# Fitting a helical minibinder to the surface of ThiS

How can a few helices cover a patch of exposed hydrophobic side chains while also satisfying the polar groups around it? That was the problem posed by this site on the thiamine biosynthesis protein ThiS from Paraglaciecola. Its strands and loops presented alanines, prolines and phenylalanines beside carboxylates and amides, which are costly to take out of water unless they find new partners.

The target sequence: MITIQFNGEPHQLKAQALPEVLLELGAPQMCAVAVNGQFVPKNEHNSVILQDADSLDAFTPMQGG

The starting design, an 85-residue minibinder: DEDRRLIRKLQKLLRKLRKIMREIIKEERKGEKHHHHHRHEVMELIKAVESLAKPASKSKNPNIKEMIKFAALFAKELARRLAAA

All structures and binding outcomes here were predicted by computation, and none came from an assay. At each step, a script made one or more mutations in the parent sequence, meaning the best design up to that point.

## Helix 3 and the patch around target F39

The starting binder met the target through helices 1 and 3. Step 1 made the mutation F70→I in helix 3, which was predicted to impair binding. The phenylalanine had rested against target C31, A32, F39 and P61, whereas the isoleucine variant could not be placed reliably on the target. Hydrophobicity alone was apparently not enough to replace the ring in this parent sequence, and the mutation was dropped.

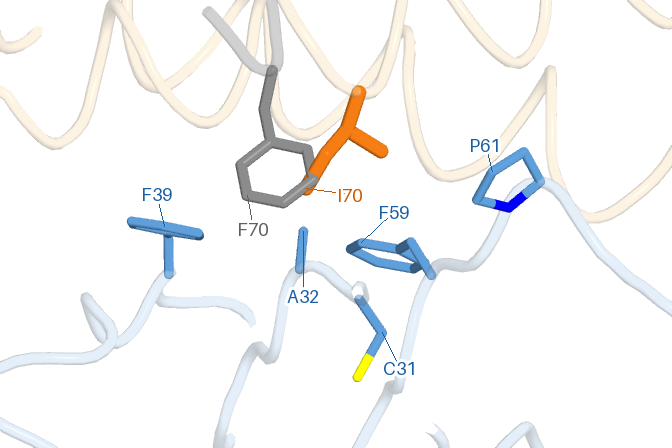
Binder F70→I beside target C31, A32, F39, F59 and P61, with the old side chain in gray, the new one in orange and target residues in blue. Only one of the repeated predictions is pictured each time, with dashes for its possible hydrogen bonds; only those that persist from model to model count as bonds in the text.

Step 2 combined I25→F in helix 1 with F70→D and E77→K in helix 3, for a large predicted loss. Binder I25 had touched target F59, F70 had covered the patch around target F39, and E77 had lacked a steady partner. No dependable model of the new complex emerged. A carboxylate on a nonpolar patch was a plausible liability, but its effect could not be separated from the others, and all three were discarded.

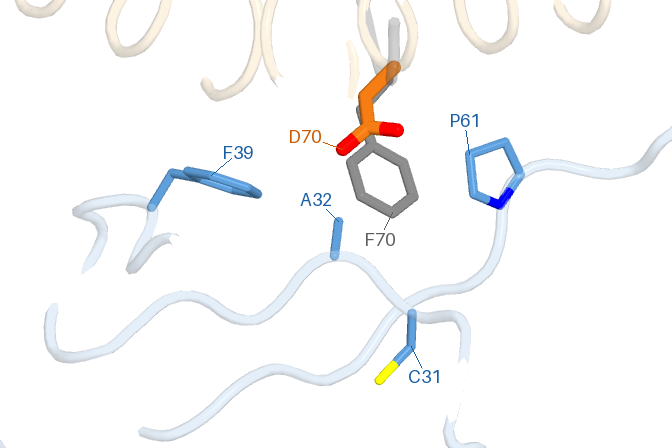
Binder F70→D, with the variant superimposed on the earlier design's pose, beside target C31, A32, F39 and P61.

## Helix 2, helix 1 and the target's strands

In step 3, S57→R in binder helix 2 was predicted to improve binding, and it entered the parent sequence. Neither serine nor arginine made lasting contact with the target. Elsewhere, binder R18 lost its packing and salt bridge with target D57. These contacts did not explain the gain.

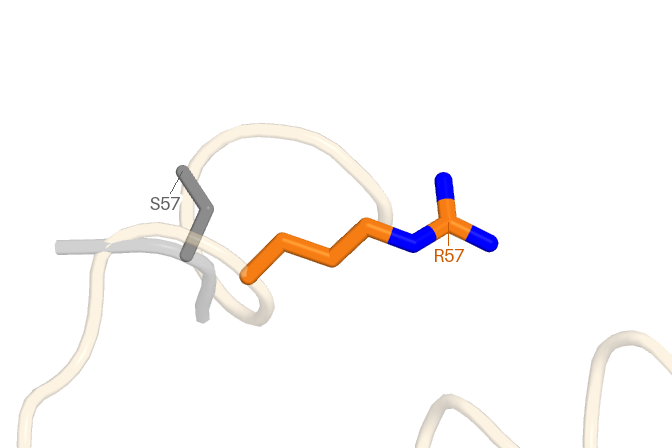
Binder S57→R, with no target residue near enough to be drawn.

Step 4, R18→F in helix 1, outperformed the parent sequence in silico and was carried forward. The arginine had by then been lying against target A34 and hydrogen bonding to the backbone of target G37. Phenylalanine spread across the target's strands, touching A32, V33, A34, D57 and F59. Small alanine side chains leave room for a flat ring to approach a sheet, which probably favored the exchange.

Other contacts shifted too. Binder R22 gained packing against target D57, binder R29 formed a salt bridge with target E9, and binder F74 reached target T60, while binder E77 lost a contact it had acquired with target P61.

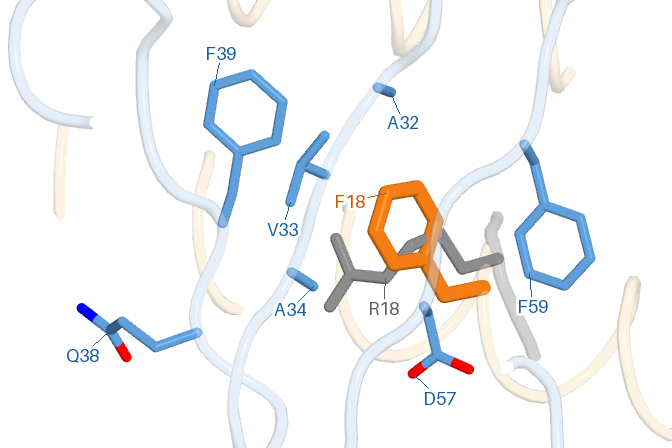
Binder R18→F among target A32, V33, A34, Q38, F39, D57 and F59.

## Helices 1 and 3 along the target's loops

Step 5 brought together Q11→T, F18→L and F70→Y. The predicted loss was large, and the parent sequence stood. In helix 1, Q11 had lain against target Q38 and F39 and hydrogen bonded to the latter's backbone, but threonine only grazed Q38. Leucine at binder position 18 kept just target F59, and binder R22 lost its packing against target N7.

Tyrosine at binder position 70 retained the old ring's contacts and added a hydrogen bond to the backbone of target C31. The thinner contacts along helix 1 therefore looked the likelier cause, though no mutation was isolated.

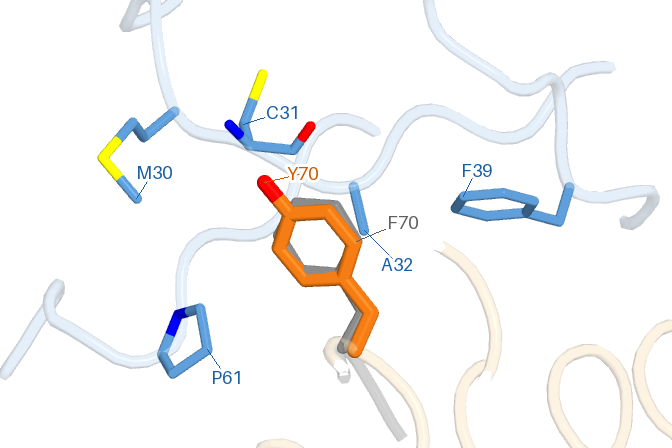
Binder F70→Y beside target M30, C31, A32, F39 and P61.

The mutations of step 6, R15→V, F70→W and L73→M, underperformed in silico and were set aside. In helix 1, valine only brushed target G37, where arginine had packed. In helix 3, methionine preserved leucine's contact with target P61, and tryptophan added target M30 to phenylalanine's partners. A wider footprint at one position did not ensure a better design, and the source of the loss remained unclear.

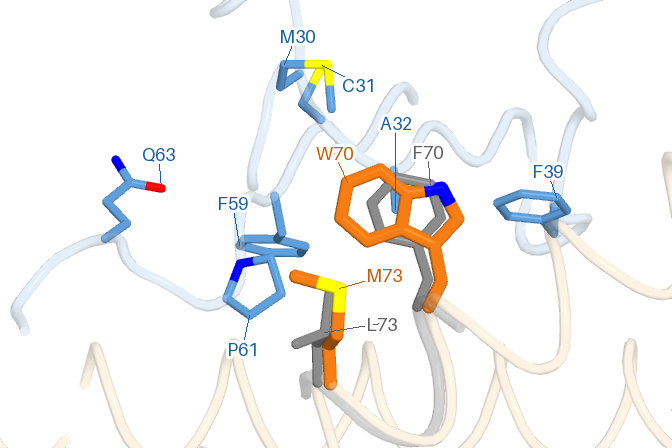
Binder F70→W and L73→M with target M30, C31, A32, F39, F59, P61 and Q63.

## The rim of the interface

Step 7 introduced K26→M in helix 1 and left predicted binding about the same. Neither side chain engaged the target steadily, so removing the charge had no evident interaction to disturb. The parent sequence kept its lysine.

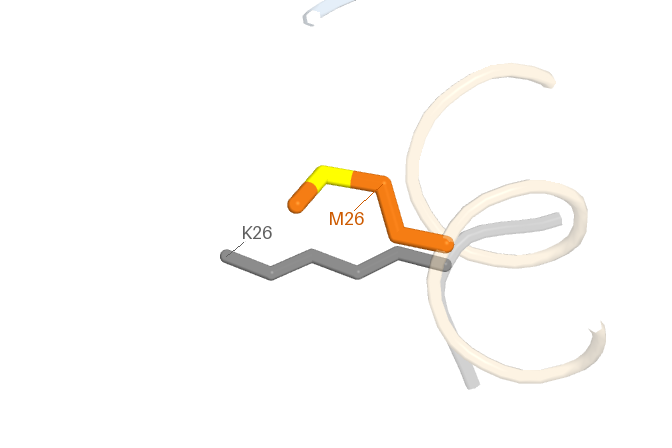
Binder K26→M, with no target residue within drawing distance.

With E77→N in helix 3, step 8 produced a predicted gain and a new parent sequence. Glutamate had held no stable contact, while asparagine lightly touched target P61 and M62. A shorter, neutral side chain may have been easier to accommodate beside these nonpolar loop residues, although such faint contacts were only a partial explanation.

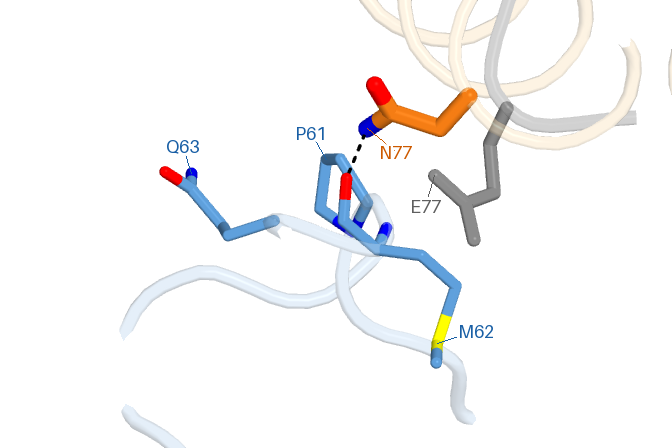
Binder E77→N near target P61, M62 and Q63.

Step 9 tried K26→M on the updated parent sequence, with no appreciable change in predicted binding. Position 26 again stayed clear of the target, although binder F18 picked up a contact with target V33. The mutation was not retained.

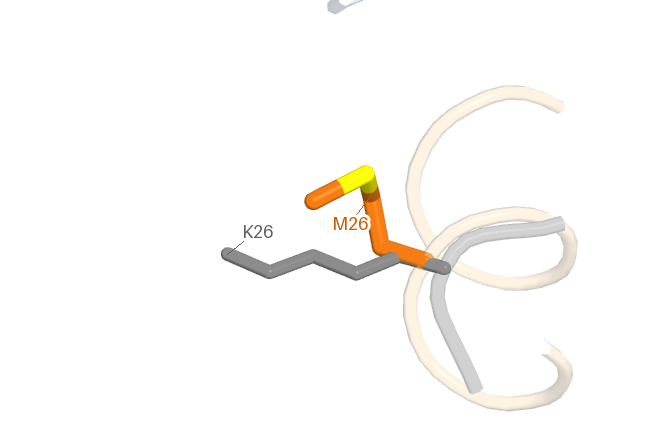
Binder K26→M, with no target residue close enough to appear.

## Around target P41, F59 and P61

Step 10 combined N63→L, F74→L and R80→A, all in helix 3. Together they were predicted to impair binding, and none was kept. Leucine at position 63 stayed against target P41 but could not make asparagine's hydrogen bonds to target N43 and E44. Binder F74 had spanned target A32, F59, T60 and P61, of which leucine reached only A32. Position 80 had no steady partner before or after.

Binder F18 also gained target V33 and F39, while binder R22 lost target F59. Reduced coverage around that phenylalanine was a reasonable suspect, but the combination left the cause open.

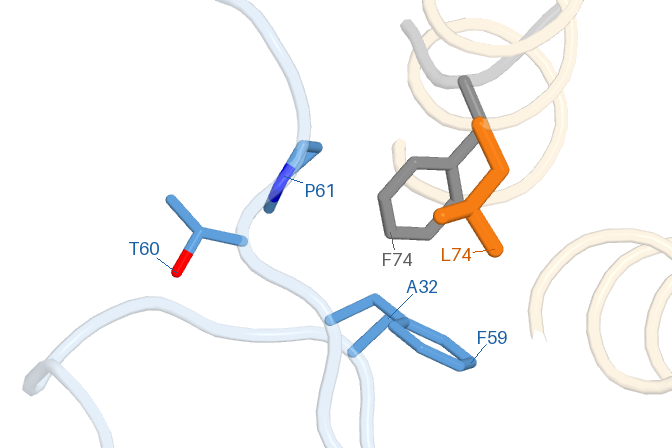
Binder F74→L beside target A32, F59, T60 and P61.

In step 11, I25→T in helix 1 performed about level with the parent sequence in silico and was not adopted. Isoleucine had leaned on target F59, which the smaller threonine only skimmed, and binder F18 gained contact with target F39. Close packing at position 25 seemed dispensable here.

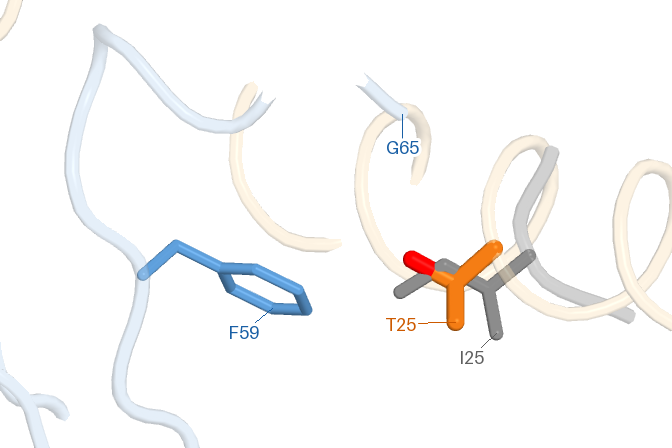
Binder I25→T near target F59 and G65.

## Across the three helices

Step 12 changed each helix, with K26→M, I46→T and F70→T. The set was predicted to improve binding and became the parent sequence. Binder M26 now made glancing contact with target N7 and G8, while position 46 remained off the interface. T70 gave up the ring's packing and only brushed target A32 and F39. Meanwhile, binder R15 gained target G37, binder F18 gained target V33 and F39, and binder F74 lost target T60.

Every earlier variant lacking F70 had underperformed in silico, and the local contacts did not explain the difference. Perhaps a small residue at position 70 let helix 1 settle closer once F18 was present, as it had not been for isoleucine or aspartate. Still, the gain could be credited only to the three mutations together.

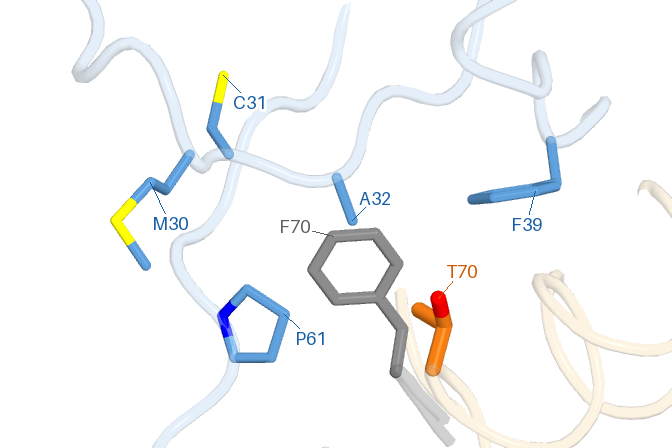
Binder F70→T beside target M30, C31, A32, F39 and P61.

## Hydrogen bonds along target Q38 to E44

Step 13 made N63→L alone, and predicted binding was essentially unchanged. Leucine again held on to target P41 and gave up the hydrogen bonds to target N43 and E44. Surface hydrogen bonds compete with water, which may be why these contributed little. Asparagine stayed in the parent sequence.

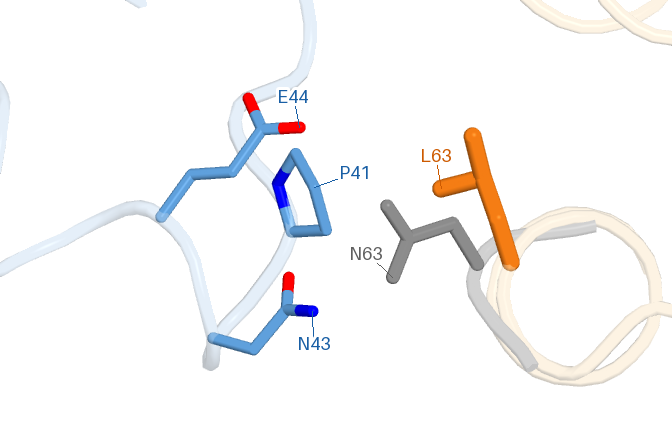
Binder N63→L next to target P41, N43 and E44.

Q11→R, in step 14, was roughly neutral in silico and was not carried forward. Glutamine had contacted target F39 and hydrogen bonded to its backbone, whereas arginine lay against target Q38. Either the new contact compensated, or the old ones had been worth little.

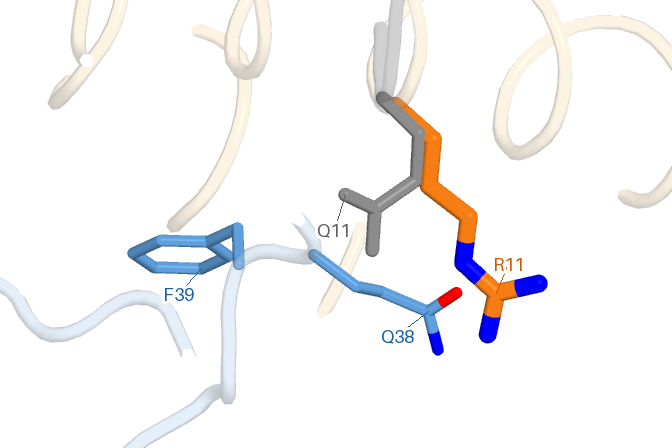
Binder Q11→R alongside target Q38 and F39.

## Helix 1 near target N7, E9 and D57

Step 15 made R29→L and gave a predicted loss, so arginine remained. It had packed against target E9, formed a salt bridge with it and hydrogen bonded to the backbone of target N7. Leucine found no steady partner. This polar edge appeared to call for a long, positively charged side chain.

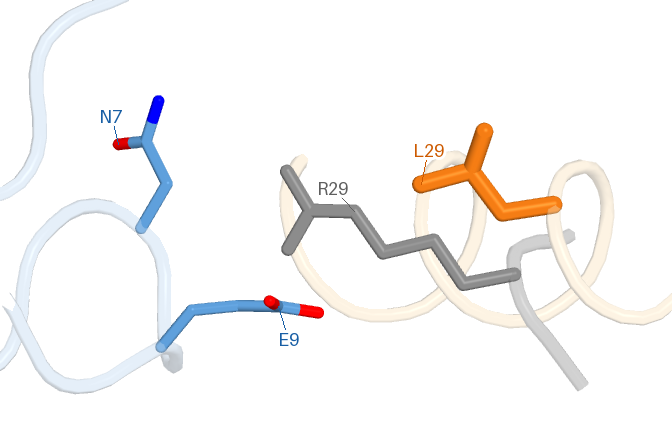
Binder R29→L near target N7 and E9.

In step 16, R22→Y underperformed the parent sequence in silico and was rejected. Tyrosine kept arginine's contacts with target N7 and G8 but lost target F59 and the salt bridge to target D57. Binder R15 also came away from target G37. Arginine probably suited this boundary because its aliphatic stem could lie against a ring while its tip paired with a carboxylate.

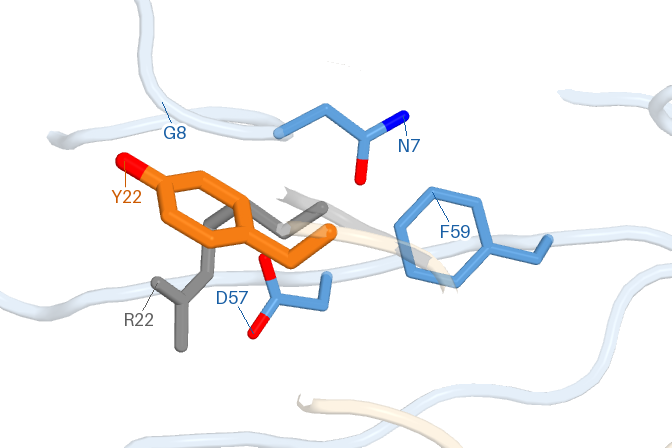
Binder R22→Y among target N7, G8, D57 and F59.

## Facing target F39 to K42

Step 17, L14→T in helix 1, was predicted to impair binding severely and was discarded. Both side chains touched target F39, but threonine offered the ring less nonpolar surface and brought a hydroxyl with it. Binder F18 lost target F39 and binder R29 lost its hydrogen bond to target N7, while binder M21 and F74 gained target Q63 and T60, respectively. These scattered changes suggested that leucine had helped to seat the whole helix.

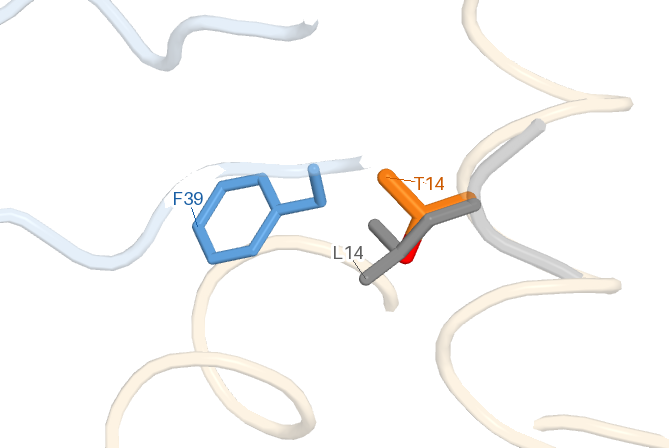
Binder L14→T beside target F39.

Step 18 introduced E66→Q in helix 3, and predicted binding held about steady. Like glutamate, glutamine lay against target F39, P41 and K42 and hydrogen bonded to the K42 backbone. The negative charge seemed unnecessary, and the parent sequence was left as it was.

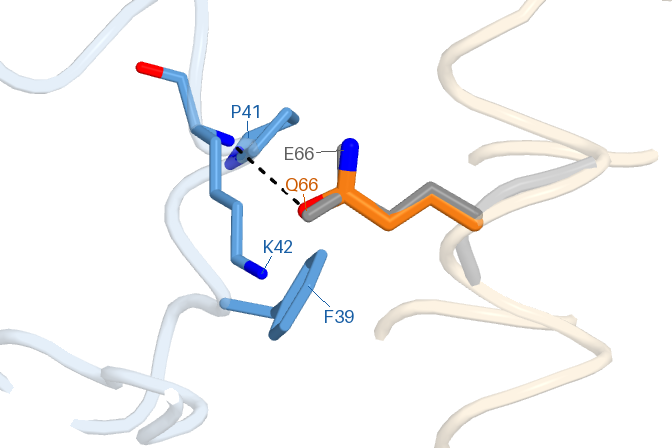
Binder E66→Q with target F39, P41 and K42.

## The whole interface

The best design overall was the one from step 12, carrying R18→F, K26→M, I46→T, S57→R, F70→T and E77→N. It far outperformed the starting design in silico, and its interface was modelled with confidence.

Its sequence: DEDRRLIRKLQKLLRKLFKIMREIIMEERKGEKHHHHHRHEVMELTKAVESLAKPARKSKNPNIKEMIKTAALFAKNLARRLAAA

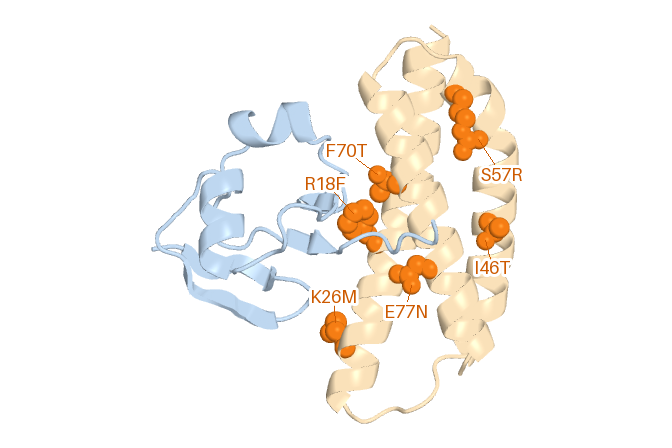
The final complex, with the target in pale blue, the binder in pale orange and side chains that differ from the start as orange spheres.

For this target, the predictions favored a hydrophobic center on binder helix 1, with leucine at position 14 against target F39 and phenylalanine at position 18 across the strands. Farther along that helix, they favored arginines at positions 22 and 29, paired with target D57 and E9. On helix 3, L73 and F74 covered the region around target P61, though neither was tested alone, and neutral asparagine was preferred to glutamate at position 77. Arginine at binder position 57 also helped, for reasons the contacts did not reveal.

Binder positions 11, 25, 26, 63 and 66 tolerated the single mutations tried. Position 70 seemed to depend on its surroundings, so any replacement there would need checking in its own parent sequence. The predictions argued against a small polar residue at position 14, against giving up the salt bridges at 22 and 29, and, less directly, against trimming the rings at 18 and 74.